# Binding UPF0102 protein BWY60_00855 with an antibody Fv

The target is UPF0102 protein BWY60_00855, from the Terrabacteria group.

Target sequence: MKTSAKLLGTIGEQKSCDYLTEDGYEILEKNYRCKFGEIDIIAKKGGLIIFIEVKTRSKNNFCEPEESVNDFKIRHIRNCANYYIQQKELGDYEFNFDVISIIVKDKTMSLKHFRNCNI

Starting Fv, numbered sequentially along each chain: VH: QVQLVQSGGEVKKPGASVKVSCKASGYLSKNYGISWVRQAPGQGLEWMGWILLINDKTNYEQKFQGRVTMTTDTSTGTAYMELRSLTSDDTAVYYCARLPAVTPSDPHNGTMKVWGQGTTVTVSS VL: DIQLTQSPDSLAVSLGERATINCKSSQSLFDSNKELNYLAWYQQKPGQPPKLLIYWAEWRQSGVPDRFSGSGSGTDFTLTISSLQAEDVAVYYCQQSYSSPVTFGGGTKVDIK

Predicted starting complex, target first:
């Protein structure tokens, strides 16, 4: 079971990076960590930088992936994003928080990109 | 959806060079890598090397070291493979293929999802 | 260098029957940190580029029919076509990307019996 969750995370993040790159984004960071927390993916498209949470679940799970971001995680993501923005001097960009939801079934994946979420 | 379109077939004499182009139909992100694979008539697939656009790092198969140069032009979305000092053993179809997205911290994944149509290079005297 | 040995070199199977192709690696292709095997399967028809079928040993590429499946881990891998169709007549290649240089198996030609 633990092996399954780690594997789901790995494949979901790669699927997300492939999707974003095909959609014209440049991937700036994967699994960015700072003293405030972790951001799964940071990407850029033109003058927009997005901070992305990747949620990967088996088809047999009943919980929608985009539903599971709690207040503590939201605060950590926001603080980590602000730290990244300051460290990279990105003040001239616009910023969004996005969720990428991936459902795994029968060794295949489906993806949905929720843009500009209130995280 | 993204397509890789390669330059047309070429006939070369021994000792010449060939430069094959591979153009993405859309945006060619810095996060992509391009792999080059060839196939001699009636033979299997032979990996030649890859180039990562994010840092222009190349990785050539040992038998091509010193004879091959892989480059990119991000302004046109085009990758190039130049093979020098051609012999008849270099007669093959040359393919480009796009690697999955990479980052500086995770630069390797050699699965080739999107392939060009191939470029036939014939080396004869 | 990691060598990949495919067997058989050619295979004739009746329509609707199972085809099984093996790929043996000289070294393990398993990454214990990511829990993935870096093995892919490709189909190639005459005059066409290879087409990706399976990645990470067992994951089916989008748009590939579910009669294609991959299995195995470490050094021993299998591509299975559960019910062979006429359009499956092709040469099949395994490929490792665990370490440089990238290498391919020698190919398996699948024909209808």

All structures and effects described here come from computation, not experiment.

1. Change: heavy S29D + light R60K. Predicted effect on the binder's hold on the target: far looser. In the reference, the best design so far, heavy Ser29 only grazes target Thr21 and Tyr25. Light Arg60 packs against target Thr108 and forms a backbone-to-backbone hydrogen bond with target Lys107. The variant cannot be placed on the target with confidence, so its contacts offer no explanation. The starting design remains the reference.

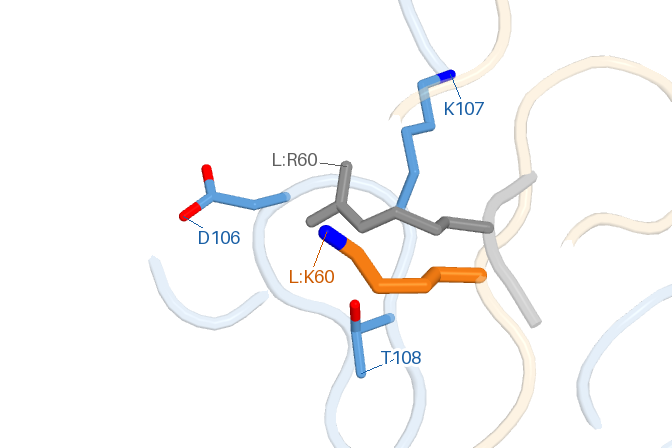
Light R60K near target Asp106, Lys107 and Thr108, with the old side chain in gray, the new one in orange and target residues in blue. These views use one predicted model apiece and draw its polar contacts as dashes; a bond that most other predictions lack is treated as absent in the text.

2. The heavy L28M + N31Q variant is predicted to bind about as well as the reference. Neither leucine nor methionine at heavy 28 makes steady contact. Heavy Gln31 retains the amide of Asn31, along with its packing and hydrogen bond at target Ile27, and also reaches target Glu26. Meanwhile, heavy Ala101 loses its backbone hydrogen bonds to target Gln14 and Asp18 and its packing on Cys17. Gains and losses may cancel, and neither mutation is kept.

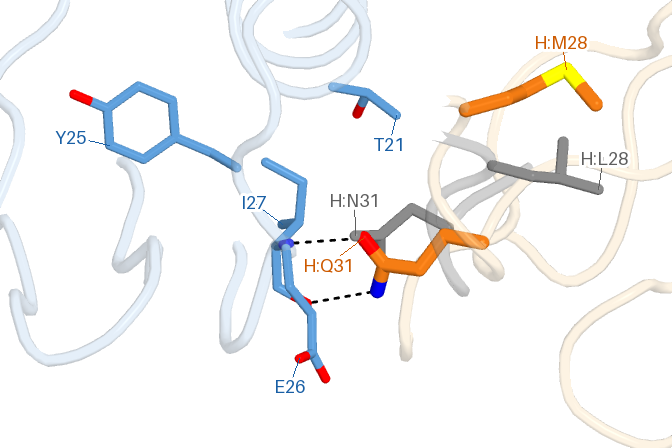
Heavy L28M + N31Q, shown with target Thr21, Tyr25, Glu26 and Ile27.

3. Due to heavy S105N + D106A, the modelled interaction is undermined. Heavy Asp106 forms a salt bridge with target Lys30, which the uncharged alanine cannot replace. Heavy Asn105 gives up the faint contact that serine makes with the same lysine, and heavy Ala101 leaves target Cys17. The lost charge pair is the likeliest cause, though it is not tested alone. The reference stands.

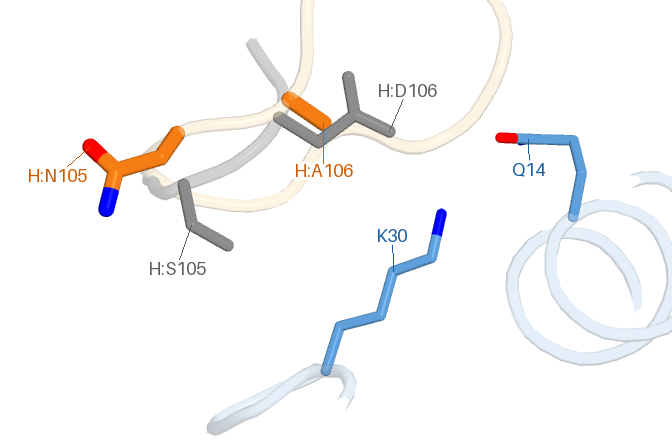
Heavy S105N + D106A, shown with target Gln14 and Lys30.

4. Heavy D106E + light L36V is expected to leave the binder about as potent as the reference. Heavy Glu106 preserves the salt bridge with target Lys30, suggesting that charge matters more here than length. Light Val36, shorter than leucine, only brushes target Leu7 and Thr10 where Leu36 packs on Leu7. Light Lys34 and Trp56 gain contacts with target Thr10, perhaps offsetting this and other losses. Neither mutation is retained.

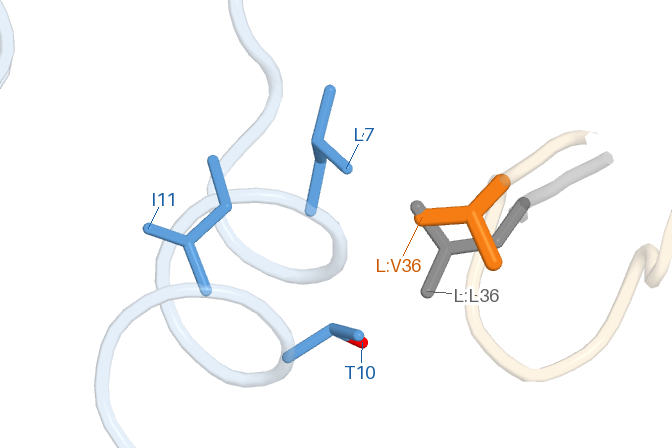
Light L36V, shown with target Leu7, Thr10 and Ile11.

5. Under heavy L28N + Y32R, the predicted interface becomes stronger. Heavy Tyr32 packs on target Thr21 and hydrogen-bonds to its backbone. Arg32 still packs on and bonds to that threonine, while adding salt bridges with target Asp18 and Glu22 and a hydrogen bond to the Asp18 backbone. A long, positive side chain suits this acidic face of the helix. Heavy 28 makes no steady contact before or after, so the arginine probably supplies the gain. Both mutations enter the reference.

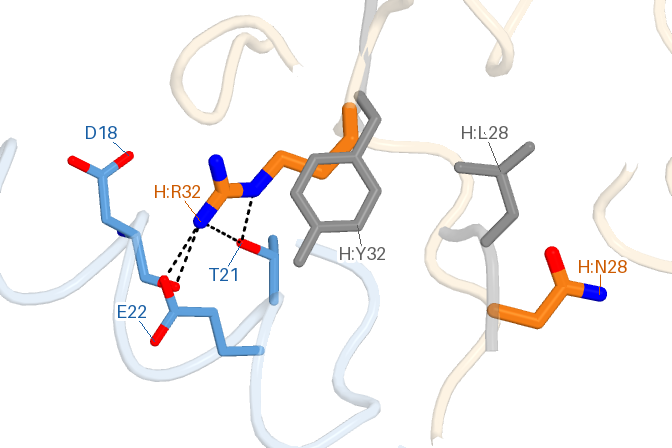
Heavy L28N + Y32R, shown with target Asp18, Thr21 and Glu22.

6. The variant heavy T103P + light W59F shows a large loss of predicted affinity. In the reference, heavy Thr103 packs on target Ile27 and Lys30, and light Trp59 covers target Ile11, Val104 and Lys107. Phenylalanine may be too small for that largely nonpolar patch, or proline may constrain the CDR-H3 loop unfavorably. No reliable pose emerges to distinguish these possibilities, and both mutations are dropped.

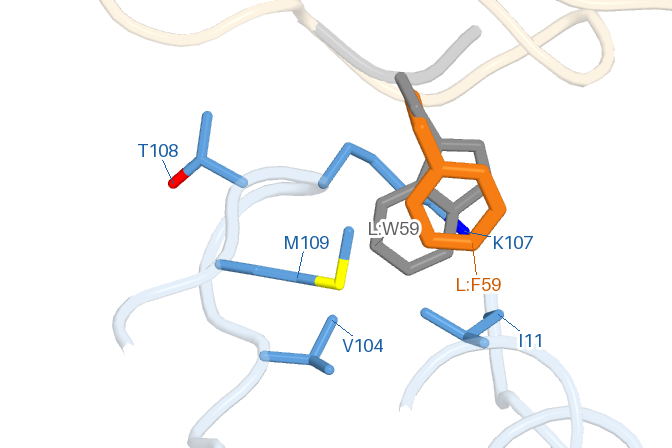
Light W59F, shown with target Ile11, Val104, Lys107, Thr108 and Met109.

7. Change: heavy R98S + A101Y. Predicted effect on the binder's hold: tighter. Heavy Tyr101 keeps the backbone hydrogen bonds of Ala101 to target Gln14 and Asp18, and its packing on Cys17 and Asp18. It gives up target Thr21 but extends to Ile27 and Lys30, plausibly filling space that a methyl group leaves open. Heavy Arg98 by now scarcely meets target Glu22, so serine probably sacrifices little, and heavy Val2 comes to pack on that glutamate. The pair is carried forward.

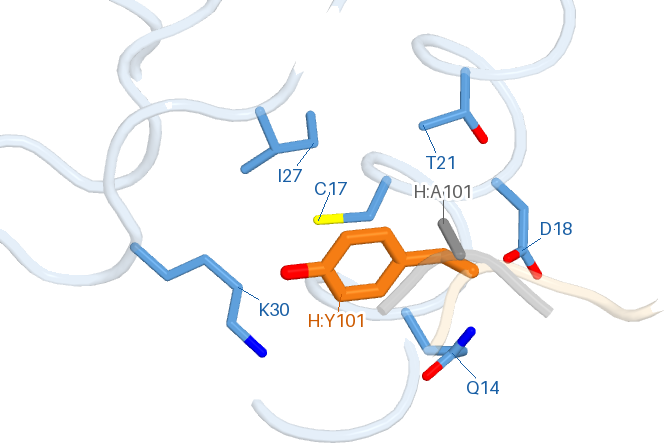
Heavy A101Y, shown with target Gln14, Cys17, Asp18, Thr21, Ile27 and Lys30.

8. The light N33R + E58H variant is predicted to be less able to bind the target. Light Arg33 keeps the hydrogen bond that Asn33 makes through its backbone to target Lys6. Light His58 still packs on target Lys107 but lacks the salt bridge formed by Glu58. Removing an acid beside a lysine probably accounts for the loss, although the added positive charge near target Lys6 could contribute. The reference is unchanged.

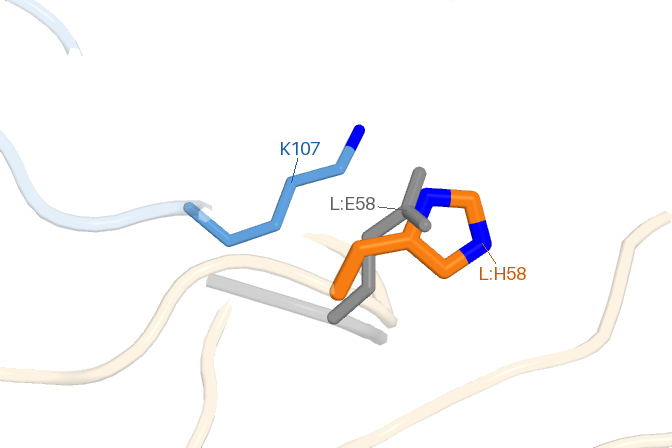
Light E58H, shown with target Lys107.

9. Due to heavy Y27H + light E35F, the computed interaction is weakened. Heavy Tyr27 lightly touches target Thr21 and Glu22, whereas His27 packs on target Asp23, Gly24 and Lys45. Light Phe35 trades the hydrogen bond between Glu35 and target Ser4 for packing on target Lys6. Heavy Arg32 also loses its hold on target Thr21 and the Asp18 backbone. The new packing apparently fails to repay these polar contacts, and the design is set aside.

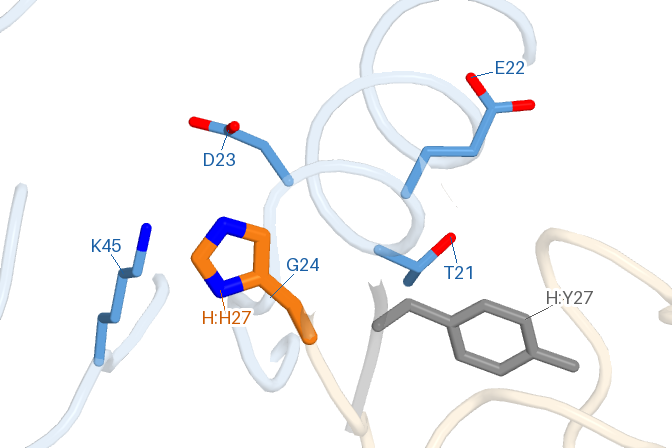
Heavy Y27H, shown with target Thr21, Glu22, Asp23, Gly24 and Lys45.

10. Heavy N109G + light W59S is expected to make the binder far less potent than the reference. Glycine removes the side chain of heavy Asn109, which hydrogen-bonds to target Gln14. Serine removes the broad ring that light Trp59 lays over target Ile11, Val104, Lys107 and Met109. The variant has no dependable pose and is discarded. As in design 6, shrinking Trp59 accompanies a large loss, which suggests an anchoring role without isolating it.

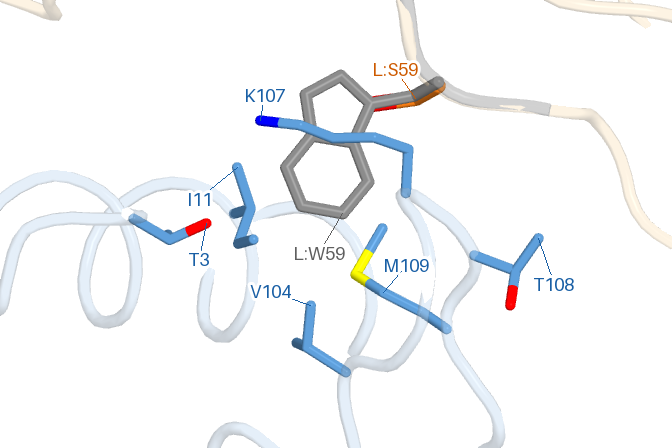
Light W59S, with the variant laid onto the earlier design's pose beside target Thr3, Ile11, Val104, Lys107, Thr108 and Met109.

11. Under heavy K113E + light R60H, the predicted interface becomes weaker. Heavy Lys113 forms a salt bridge with target Glu22, and Glu113 puts a like charge there instead, presumably turning attraction into repulsion. Light His60 retains the backbone hydrogen bond to target Lys107 but loses arginine's packing on Thr108. Either mutation could contribute, and neither is kept.

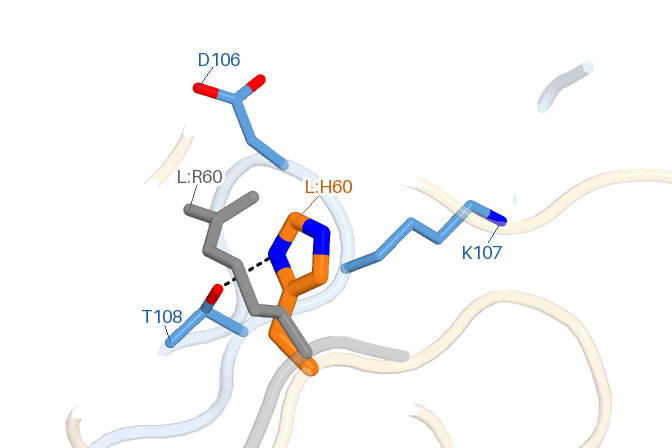
Light R60H, shown with target Asp106, Lys107 and Thr108.

12. The variant light W56T + R60G shows a loss of predicted affinity. Light Trp56 packs on target Ile11 and Gln14, whereas the small Thr56 only skims Ile11. Light Gly60 keeps the backbone bond to target Lys107, which needs no side chain, but cannot pack on Thr108. Light Tyr55 also leaves target Met109. The reduced packing seems to outweigh a new salt bridge between heavy Lys30 and target Glu26, and the reference stands.

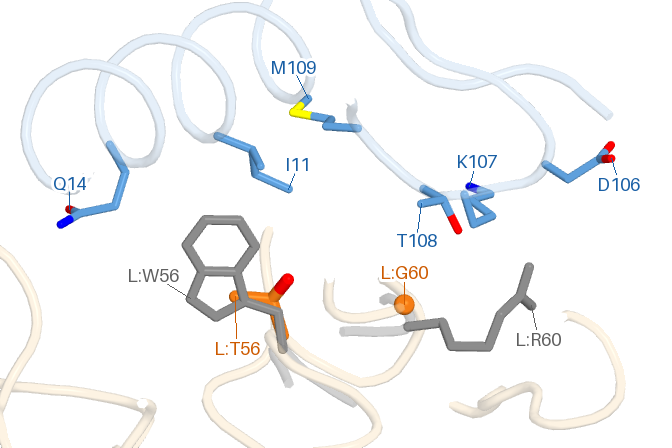
Light W56T + R60G, shown with target Ile11, Gln14, Asp106, Lys107, Thr108 and Met109.

13. Change: heavy T103P + light Y55E. Predicted effect on the binder's hold: tighter. Light Glu55, a framework residue, exchanges tyrosine's packing on target Met109 for a salt bridge with target Lys15. Light Trp56 now packs on that lysine too, and light Trp59 reaches target Thr3. Heavy 103 makes no steady contact as threonine or proline, so the new charge pair is the likelier source of the gain. Proline's acceptance here points toward W59F as the problem in design 6, though the background differs. Both mutations join the reference.

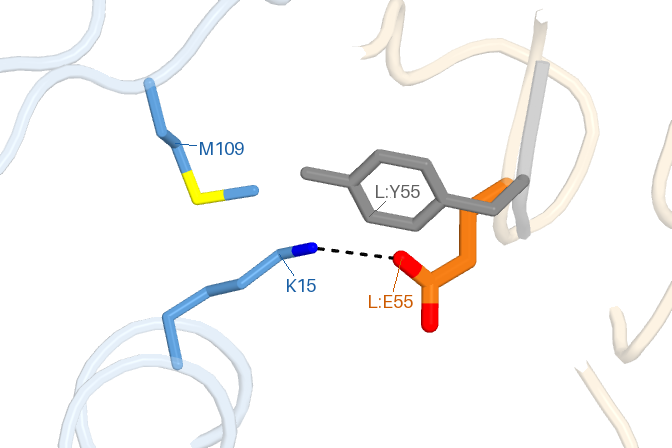
Light Y55E, shown with target Lys15 and Met109.

14. The heavy Y27I + N31I variant is predicted to be much less able to bind the target. Heavy Ile27 loses tyrosine's packing on target Glu22. Heavy Ile31 has no amide to hydrogen-bond to the backbone of target Ile27, as Asn31 does, and only grazes target Thr21. Heavy Arg32 again loses target Thr21 and the Asp18 backbone, while heavy Lys30 meets target Thr21, Gly24 and Tyr25. These changes suggest a displaced CDR-H1 loop, and the mutations are not kept.

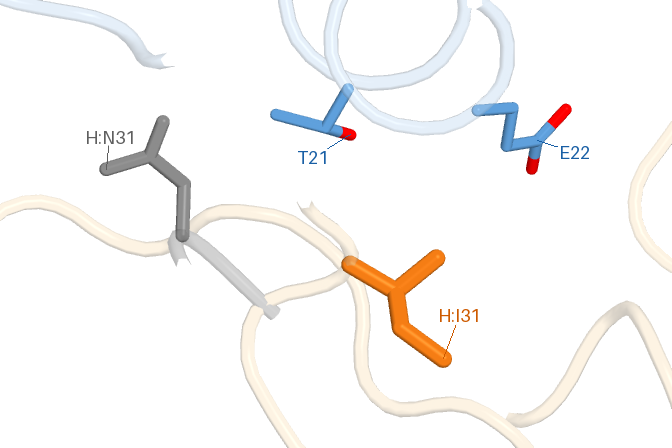
Heavy N31I, with the old binder laid onto the new pose beside target Thr21 and Glu22.

Design 13 is the best overall, carrying heavy L28N + Y32R + R98S + A101Y + T103P and light Y55E. Its predicted binding is far better than that of the starting design, and its interface is modelled with moderate confidence.

Final sequence: VH: QVQLVQSGGEVKKPGASVKVSCKASGYNSKNRGISWVRQAPGQGLEWMGWILLINDKTNYEQKFQGRVTMTTDTSTGTAYMELRSLTSDDTAVYYCASLPYVPPSDPHNGTMKVWGQGTTVTVSS VL: DIQLTQSPDSLAVSLGERATINCKSSQSLFDSNKELNYLAWYQQKPGQPPKLLIEWAEWRQSGVPDRFSGSGSGTDFTLTISSLQAEDVAVYYCQQSYSSPVTFGGGTKVDIK

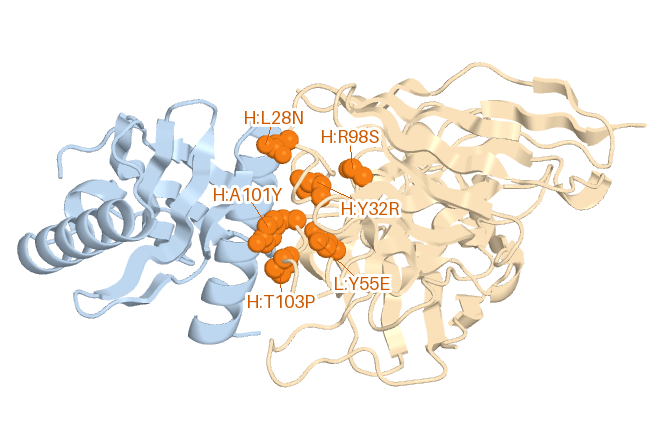
The final complex, with the target in pale blue, the binder in pale orange and side chains that differ from the start as orange spheres.

Because mutations come in pairs, the preferences of single positions are inferences. On the heavy chain, the predictions favor arginine at 32 against target Asp18, Thr21 and Glu22, and tyrosine at 101 spanning target Cys17, Ile27 and Lys30. They also favor an amide at heavy 31 for the backbone of target Ile27, tyrosine at heavy 27 and, on evidence from earlier designs, an acid at heavy 106 facing target Lys30.

On the light chain, they favor tryptophans at 56 and 59 over the patch around target Ile11, glutamates at 55 and 58 facing target Lys15 and Lys107, and arginine at 60 along target Asp106 to Thr108. The changes they argue against are shrinking either tryptophan, removing these charge pairs, placing an acid at heavy 113 beside target Glu22, and altering CDR-H1 in ways that loosen heavy Arg32.